# Mutating a minibinder against a gliding motility-associated protein

The target was a gliding motility-associated C-terminal domain-containing protein from Chitinophagia: MKKDCYIEMPNTFTPNGDGLNEYFFPKSLLSRGVTAFKMSIFNRWGQLIFETTNPEGRGWDGRWNGVLQSNGVYIYLLDATLKNGQTEHYQGNVTLLR

The starting design was a minibinder of 85 residues: GRYYAEYVDEDGNVLLRIDAGEDRLDPDEPYVGDVVDDDGNPIGRAIFRYGFPHHFVFIPREALENPNVPPPPPPPGRLVFYRIN

Predicted structure:
Amino acid sequence: MKKDCYIEMPNTFTPNGDGLNEYFFPKSLLSRGVTAFKMSIFNRWGQLIFETTNPEGRGWDGRWNGVLQSNGVYIYLLDATLKNGQTEHYQGNVTLLR
Amino acid sequence: GRYYAEYVDEDGNVLLRIDAGEDRLDPDEPYVGDVVDDDGNPIGRAIFRYGFPHHFVFIPREALENPNVPPPPPPPGRLVFYRIN
């Protein structure tokens, strides 16, 4: 049997206005069979700076209350409910570069 | 009282201690607490959820102080919560 479908996360994004890698979001989220979703982004001090439950959205653009955040490492938590009703939980970090 | 957590490996050894600082924990809500060594000295912070004890983030002092240092993944283990009176 093949492995279960896992949600793959980018490790870096570049919200610098060039039209490439402007958003941080899971790869192929809907094709993995996710029916419910929550992604939370924290800075390195643990402050919540972005959150979304929209699996069809774009994700995080590197701003907190409209203010561009500094280059560096940020932390994500991701919760997903699959079509089989199981809930999966992921955590990791992402590097913001401009 | 307030909650305290220990990150425990598969053999039952306490690897990290976290002062949750909260009187009550909602199992789905993320919290931030101080990670302390055996002498109670702060060595970092943790982002954790009571309902997901295998999924916590340890942010060591180096990562707090240096924005380009990613927090390392913790070794295998789980959080165990208890109240302090």
């Amino acid at each position: 049997m093949k492995k279960d479908c896992y949600i793959e996360m980018p490790n870096t994004f570049t919200p610098n206005g060039d039209g490439l890698n402007e958003y941080f979001f899971p790869k192929s989220l809907l094709s993995r069979g996710v029916t419910a979703f929550k992604m939370s982004i924290f800075n390195r001090w643990g402050q919540l700076i972005f959150e979304t439950t929209n699996p069809e959205g774009r994700g995080w653009d590197g701003r907190w209350n409209g203010v561009l955040q500094s280059n560096g490492v940020y932390i994500y938590l991701l919760d997903a409910t699959l079509k089989n009703g199981q809930t999966e939980h992921y955590q990791g970090n992402v590097t913001l570069l401009r | 009282g307030r909650y305290y957590a220990e990150y425990v490996d598969e053999d039952g050894n306490v690897l990290l201690r976290i002062d949750a600082g909260e009187d009550r924990l909602d199992p789905d809500e993320p919290y931030v607490g101080d990670v302390v060594d055996d002498d109670g000295n702060p060595i970092g912070r943790a982002i954790f959820r009571y309902g997901f004890p295998h999924h916590f983030v340890f942010i060591p002092r180096e990562a707090l102080e240096n924005p380009n240092v990613p927090p390392p993944p913790p070794p295998p283990g789980r959080l165990v919560f208890y109240r302090i009176n």

The site lay mostly on the target's β-strands. Target Phe42, Val73, Ile75 and Leu77 offered a nonpolar surface, accompanied by the loop of Arg44, Trp45 and Gly46 and by polar Asp79, His89 and Gln91. The binder covered it with strands, loops and a helix.

All structures and outcomes here were computed, and none has experimental backing. Each mutant was made from, and compared with, the parent sequence, meaning the best design up to that point.

## 1. E29A, P67E, N68F

Binder Glu29 had no lasting contact with the target. Binder Pro67 rested on target Arg44 and shared a backbone hydrogen bond with Val73, while binder Asn68 only grazed target Gly72 and Val73.

Predicted affinity rose, and this mutant became the parent sequence. Glu67 kept the proline's contacts and added target Gly72, Phe68 lay against target Asn71 and Gly72, and Ala29 stayed out of contact. Fuller coverage of this part of the target may have helped, but no single mutation could be credited.

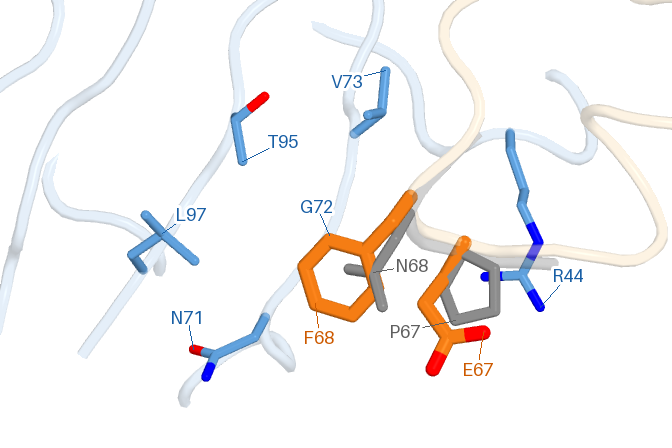
P67E and N68F near target Arg44, Asn71, Gly72 and Val73, with old side chains gray, new ones orange and target residues blue. Only one of the repeated predictions is pictured each time, with dashes for its possible hydrogen bonds; some don't hold up in repeat predictions, and the text doesn't count them.

## 2. F56Y, L64K, E67N

The backbones of binder Phe56, Leu64 and Glu67 were hydrogen-bonded to target Gln91, Arg44 and Val73, respectively. Leu64 also leaned on target Trp45, and Glu67 on target Arg44 and Gly72.

Following these mutations, the complex was predicted to be far less stable, and the parent sequence was kept. The binder could not be placed reliably. A charged lysine may have suited the tryptophan ring poorly, although its effect was not isolated.

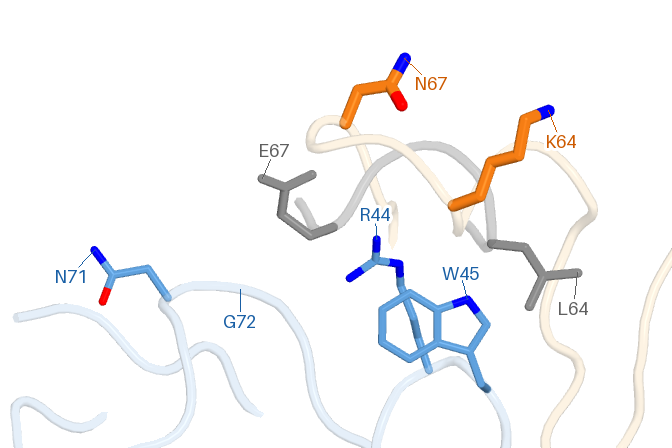
E67N and L64K, laid onto the parent's pose, near target Arg44, Trp45, Asn71 and Gly72.

## 3. H55Y, E67Y, F68S

Binder His55 touched target His89, while binder Glu67 and Phe68 together covered target Arg44, Asn71 and Gly72.

With these changes in place, the binder was expected to hold the target much more loosely, and they were dropped. Tyr55 added target Leu77 and Tyr67 added target Asn71, but Ser68 merely brushed target Val73. Binder Ile47, Phe52 and Val57 lost their packing against target Ile75, His89 and Gln91, respectively. These scattered losses probably outweighed the local gains.

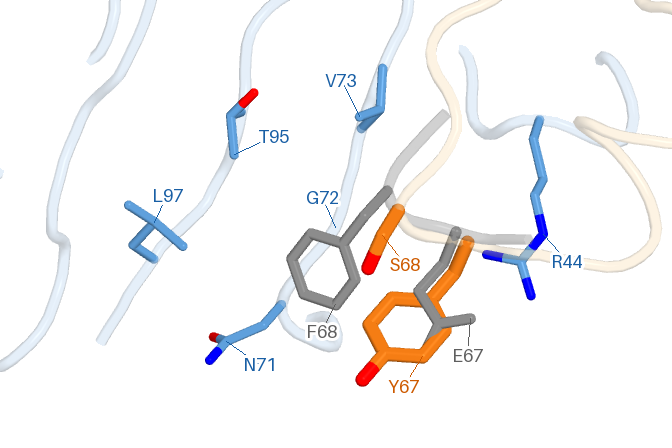
E67Y and F68S beside target Arg44, Asn71, Gly72 and Val73.

## 4. I47F

Ile47, on the binder's fourth strand, nestled against target Phe42, Gly46 and Ile75.

Versus the parent sequence, I47F was predicted to be a far weaker binder and was set aside. Phenylalanine reached the same target residues, but binder Arg45 lost its hydrogen bond to the backbone of target Trp45. Binder Arg49 moved its salt bridge from target Asp79 to Glu51, and binder His54 replaced Phe52 against target His89. The larger ring probably disturbed the surrounding fit.

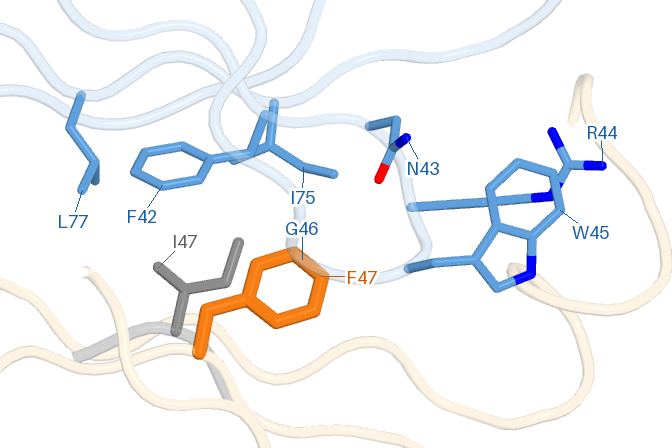
I47F among target Phe42, Trp45, Gly46 and Ile75.

## 5. R49P, F56L, N66E

Binder Arg49 lay on target Leu77 and formed a salt bridge with Asp79. The backbone of binder Phe56 bonded to target Gln91, and binder Asn66 skimmed target Arg44.

Modelled binding trailed far behind that of the parent sequence, which stayed. No dependable arrangement of the complex emerged. Proline cannot form a salt bridge and restricts the backbone, so it was a plausible cause, though the other mutations may have contributed.

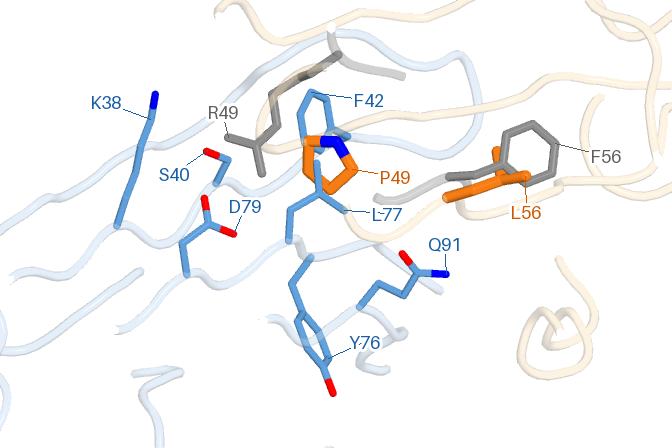
R49P and F56L, superimposed on the parent's pose, near target Leu77, Asp79 and Gln91.

## 6. P27R

Pro27 sat in a binder loop with no persistent target contact.

Computed affinity was essentially flat, so the mutation was not kept. Arg27 found no partner on the target either, which probably explained why so different a side chain mattered so little.

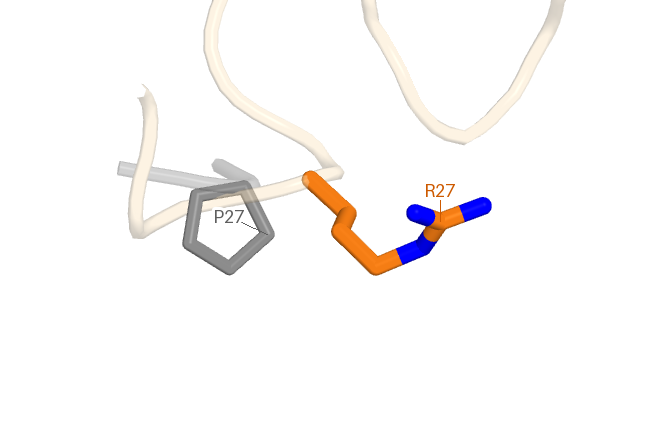
P27R, with no target residue close enough to be drawn.

## 7. I47L

This mutation swapped binder Ile47, which touched target Phe42, Gly46 and Ile75, for its isomer.

Following I47L, the modelled complex was less stable, and isoleucine stayed. Leu47 retained only target Phe42. Leucine branches one carbon farther from the backbone, so the result suggested that shape mattered here even at equal size and similar hydrophobicity.

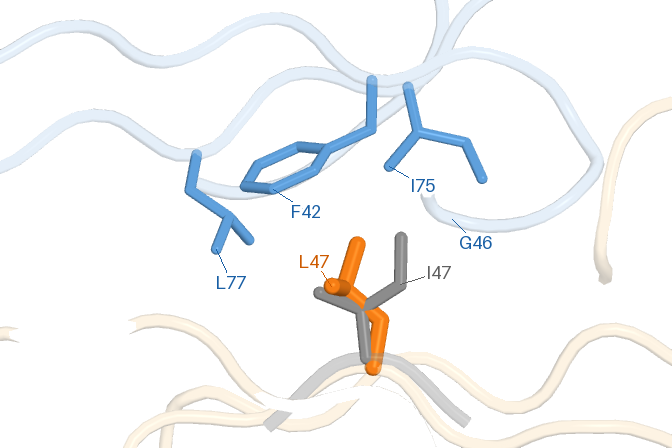
I47L facing target Phe42, Gly46, Ile75 and Leu77.

## 8. I47S, F68N, P70D

Binder Ile47 met target Phe42, Gly46 and Ile75. Binder Phe68 covered target Asn71 and Gly72, and binder Pro70 rested on target Val73.

Once mutated, the binder was expected to hold the target about as before, and the parent sequence was retained. Ser47 touched target Phe42 and hydrogen-bonded to the Gly46 backbone, Asn68 had no stable contact, and Asp70 stayed on target Val73. The whole binder shifted: its His55 replaced Pro30 on target Phe42, and its Arg49 switched from target Asp79 to Glu51. The new bond and placement may have offset the lost packing.

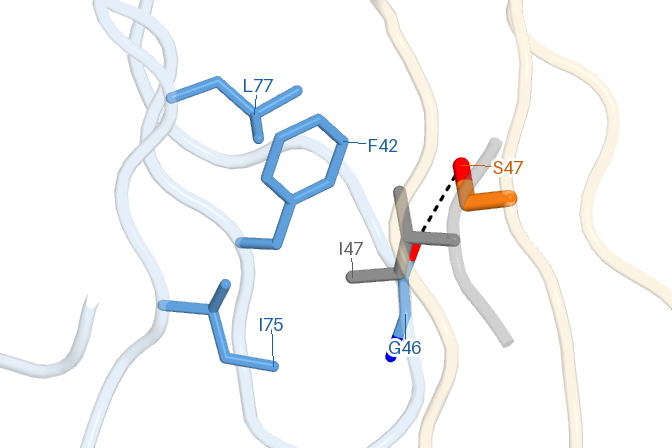
I47S beside target Phe42, Gly46, Ile75 and Leu77.

## 9. P30I, R45M, E67D

Binder Pro30 touched target Phe42, binder Arg45 hydrogen-bonded to the backbone of target Trp45, and binder Glu67 lay against target Arg44 and Gly72.

Against the parent sequence, this mutant was predicted to be much the weaker binder and was discarded. Ile30 added target Leu77, and Asp67 gained a salt bridge to target Arg44 but left Gly72. Met45 touched target Trp45 without the hydrogen bond, and binder Ile47 lost target Gly46. A poorer hold on the target's Trp45 loop was a possible cause, as with I47F.

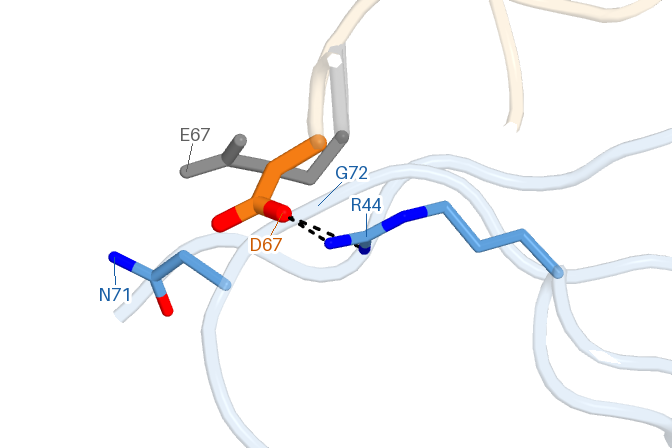
E67D near target Arg44, Asn71 and Gly72.

## 10. N66Q, E67S, P70M

Binder Asn66 grazed target Arg44, binder Glu67 rested on target Arg44 and Gly72, and binder Pro70 met target Val73.

Predicted binding fell short of that of the parent sequence, which was kept. Gln66 remained marginal, and Ser67 preserved only the backbone bond to target Val73. Met70 added target Asn93, while binder Leu64 gained a backbone bond to target Trp45 and binder Phe68 reached target Leu97. These gains may not have repaid the packing lost at position 67.

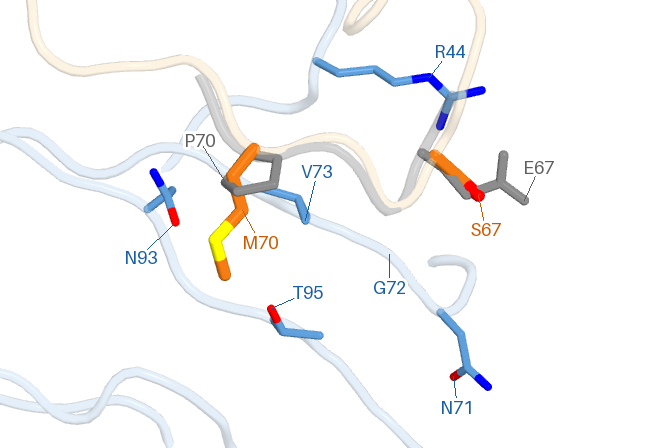
E67S and P70M with target Arg44, Gly72, Val73 and Asn93.

## 11. H55F

His55, in a binder loop, leaned on target His89.

Predicted affinity stayed about level, and histidine was retained. Phe55 lay on target Leu77 instead, binder Pro53 replaced Phe52 at target His89, and binder Phe68 reached target Leu97. Binder Ile47 and Val57 lost target Ile75 and Gln91, respectively. The gains and losses apparently cancelled.

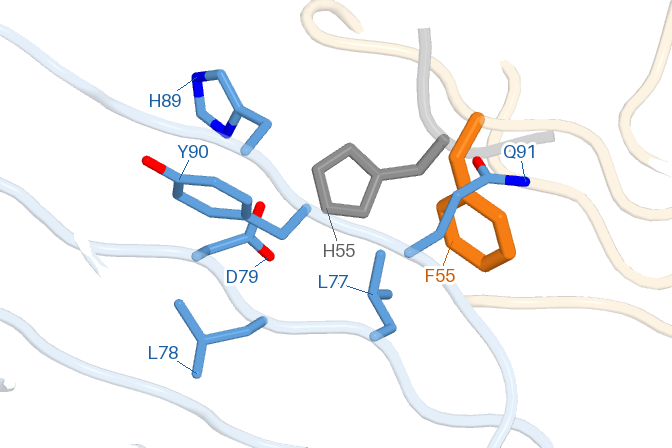
H55F near target Leu77, Asp79, His89 and Gln91.

## 12. F68Y

Binder Phe68 lay against target Asn71 and Gly72, and the mutation added a hydroxyl to its ring.

After F68Y, the complex was computed to be less stable, so phenylalanine stayed. Tyr68 touched the same residues, leaving the result unexplained by contacts. One possibility was that the hydroxyl shed water without gaining a hydrogen-bond partner.

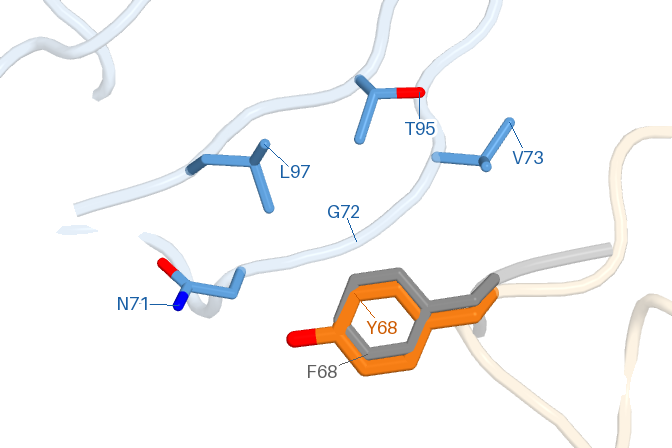
F68Y beside target Asn71, Gly72, Thr95 and Leu97.

## 13. G1S, D19R, E22I

Binder Gly1 and Glu22 lay in loops and Asp19 on the second strand, all without sustained target contact.

With these mutations, the binder was predicted to hold the target more tightly, and it became the parent sequence. The new residues made no lasting contact either. Elsewhere, binder Asp28 gained a backbone hydrogen bond to target Lys38, binder His55 met target Asp79, and binder Pro53 replaced Phe52 on target His89. Binder Glu67 left target Arg44. The benefit was presumably indirect, perhaps through loop positioning or reduced negative charge.

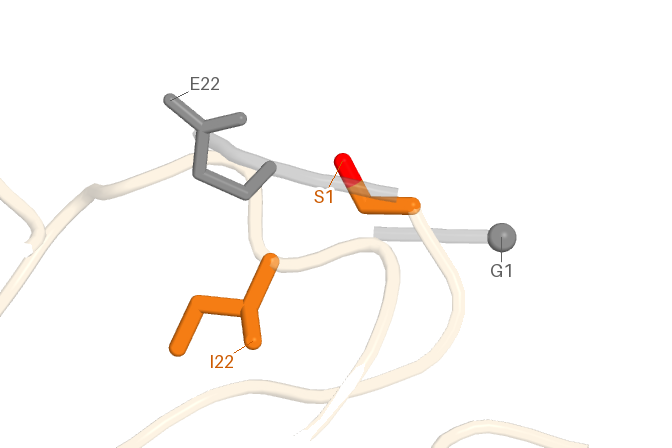
G1S and E22I, with the old binder laid onto the new pose and no target residue near enough to draw.

## 14. I59E, L64Y, E67R

Binder Ile59, on the fifth strand, touched target Arg44. Binder Leu64 bonded to that arginine through its backbone and rested on target Trp45, while binder Glu67 engaged target Gly72 and Val73.

Versus the parent sequence, the mutant was expected to bind far more weakly and was dropped. Its position on the target was uncertain. As in mutant 2, both Leu64 and Glu67 had been replaced, suggesting a sensitive region without identifying the responsible change.

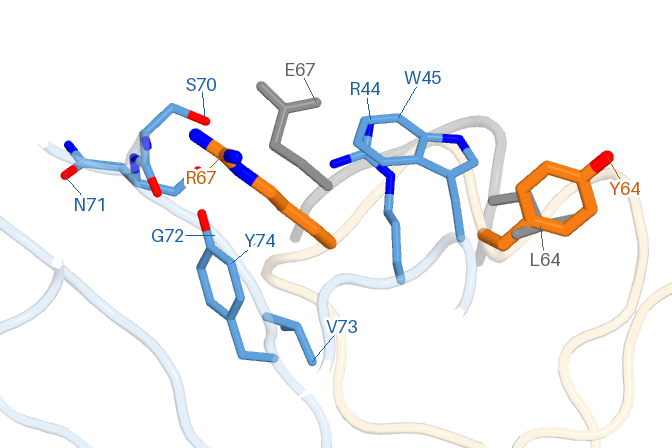
E67R and L64Y, overlaid on the parent's pose, near target Arg44, Trp45, Gly72 and Val73.

## 15. P53H, F56M, F68M

Binder Pro53 touched target His89, the backbone of binder Phe56 bonded to target Gln91, and binder Phe68 covered target Asn71 and Gly72.

Computed binding resembled that of the parent sequence, which remained in place. His53 had no stable contact and Met68 made only glancing ones, but Met56 kept the backbone bond, which apparently needed no aromatic ring. Binder His55 lost target Leu77 and Asp79. Binder Pro30 and Phe52 may have compensated by reaching target Leu77 and His89, respectively.

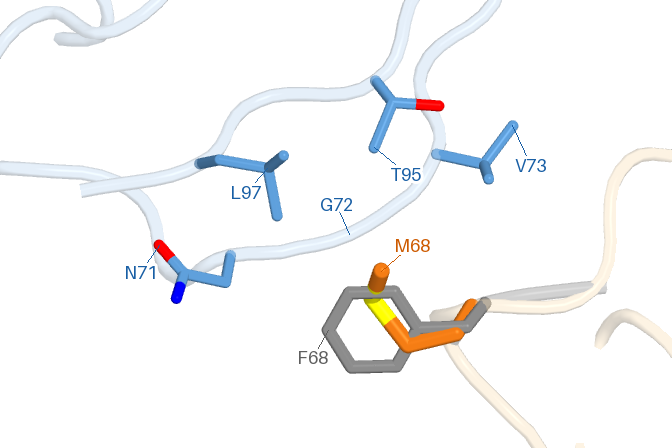
F68M near target Asn71, Gly72, Val73, Thr95 and Leu97.

## 16. F52D

In the parent sequence, the binder's loop residue Phe52 only brushed target His89.

Predicted affinity went up, and F52D was carried forward. Asp52 had no lasting target contact, but binder His54 now packed against and hydrogen-bonded to target His89, and binder Arg49 bonded to target Ser40. Binder Ile47, Pro53 and Val57 lost some packing. Replacing a little-used hydrophobic ring with a water-friendly side chain may have let the loop settle more favorably.

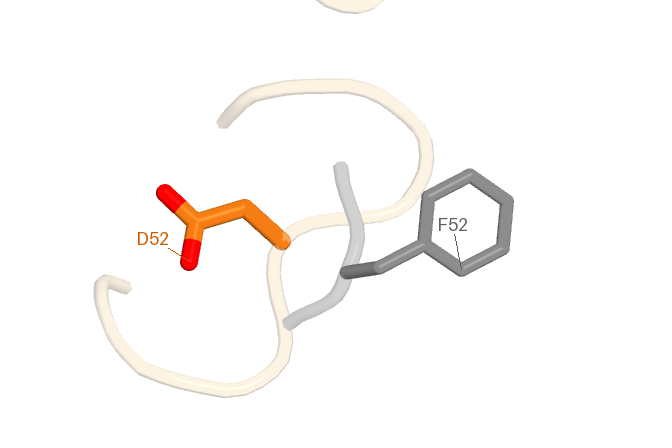
F52D, with the old binder laid onto the new pose and no target residue within drawing distance.

## 17. H54G

Binder His54 lay against target His89 and shared a hydrogen bond with it.

Following H54G, the complex was predicted to be less stable, and histidine stayed. Gly54 made no persistent contact. Binder Arg49 lost target Ser40 and binder Glu67 lost target Arg44, although binder Ile47 regained target Ile75. The histidine pairing probably contributed, and glycine may also have loosened the loop.

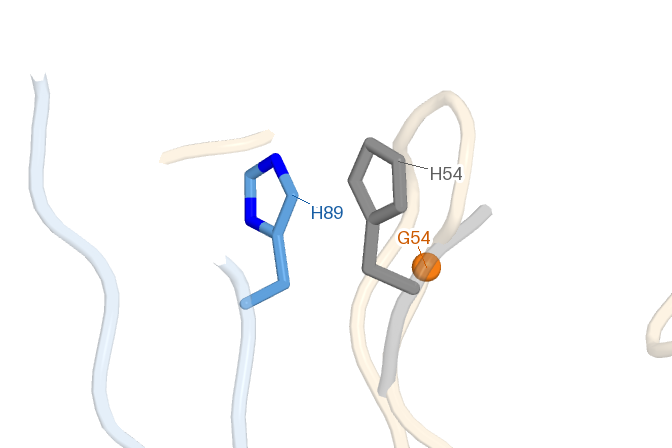
H54G opposite target His89.

## The final design and what the target wants

The best design was mutant 16, carrying G1S, D19R, E22I, E29A, F52D, P67E and N68F: SRYYAEYVDEDGNVLLRIRAGIDRLDPDAPYVGDVVDDDGNPIGRAIFRYGDPHHFVFIPREALENEFVPPPPPPPGRLVFYRIN

It was predicted to bind far better than the starting design, and its interface was modelled with confidence.

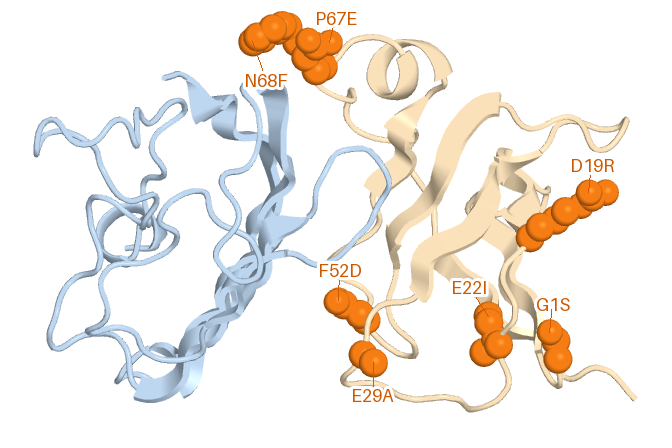
The final complex, with the target pale blue, the binder pale orange and side chains that differ from the start as orange spheres.

The predictions favored closely fitting nonpolar side chains over target Phe42, Gly46, Val73 and Ile75, supplied by binder Pro30, Val32, Ile47, Val57, Ile59, Pro70 and Pro71. Position 47 preferred isoleucine to leucine and especially to phenylalanine, while serine broke even alongside other mutations and a shifted pose.

Around this patch, the predictions favored keeping binder Arg45 and Leu64 at target Trp45, along with the backbone hydrogen bonds from binder positions 56, 64 and 67. Binder Glu67 and Phe68 suited the region around target Gly72, although the ring was dispensable in some combinations. Near target His89 and Asp79, the favored binder loop offered hydrogen-bonding histidines at 54 and 55, with aspartate at 52.

The predictions argued against tyrosine at binder position 68, glycine at 54, and the combinations that replaced binder Arg45, Arg49, Leu64 or Glu67. Added contacts often failed to improve predicted binding when established ones were lost, whereas some mutations with no lasting contact of their own improved it.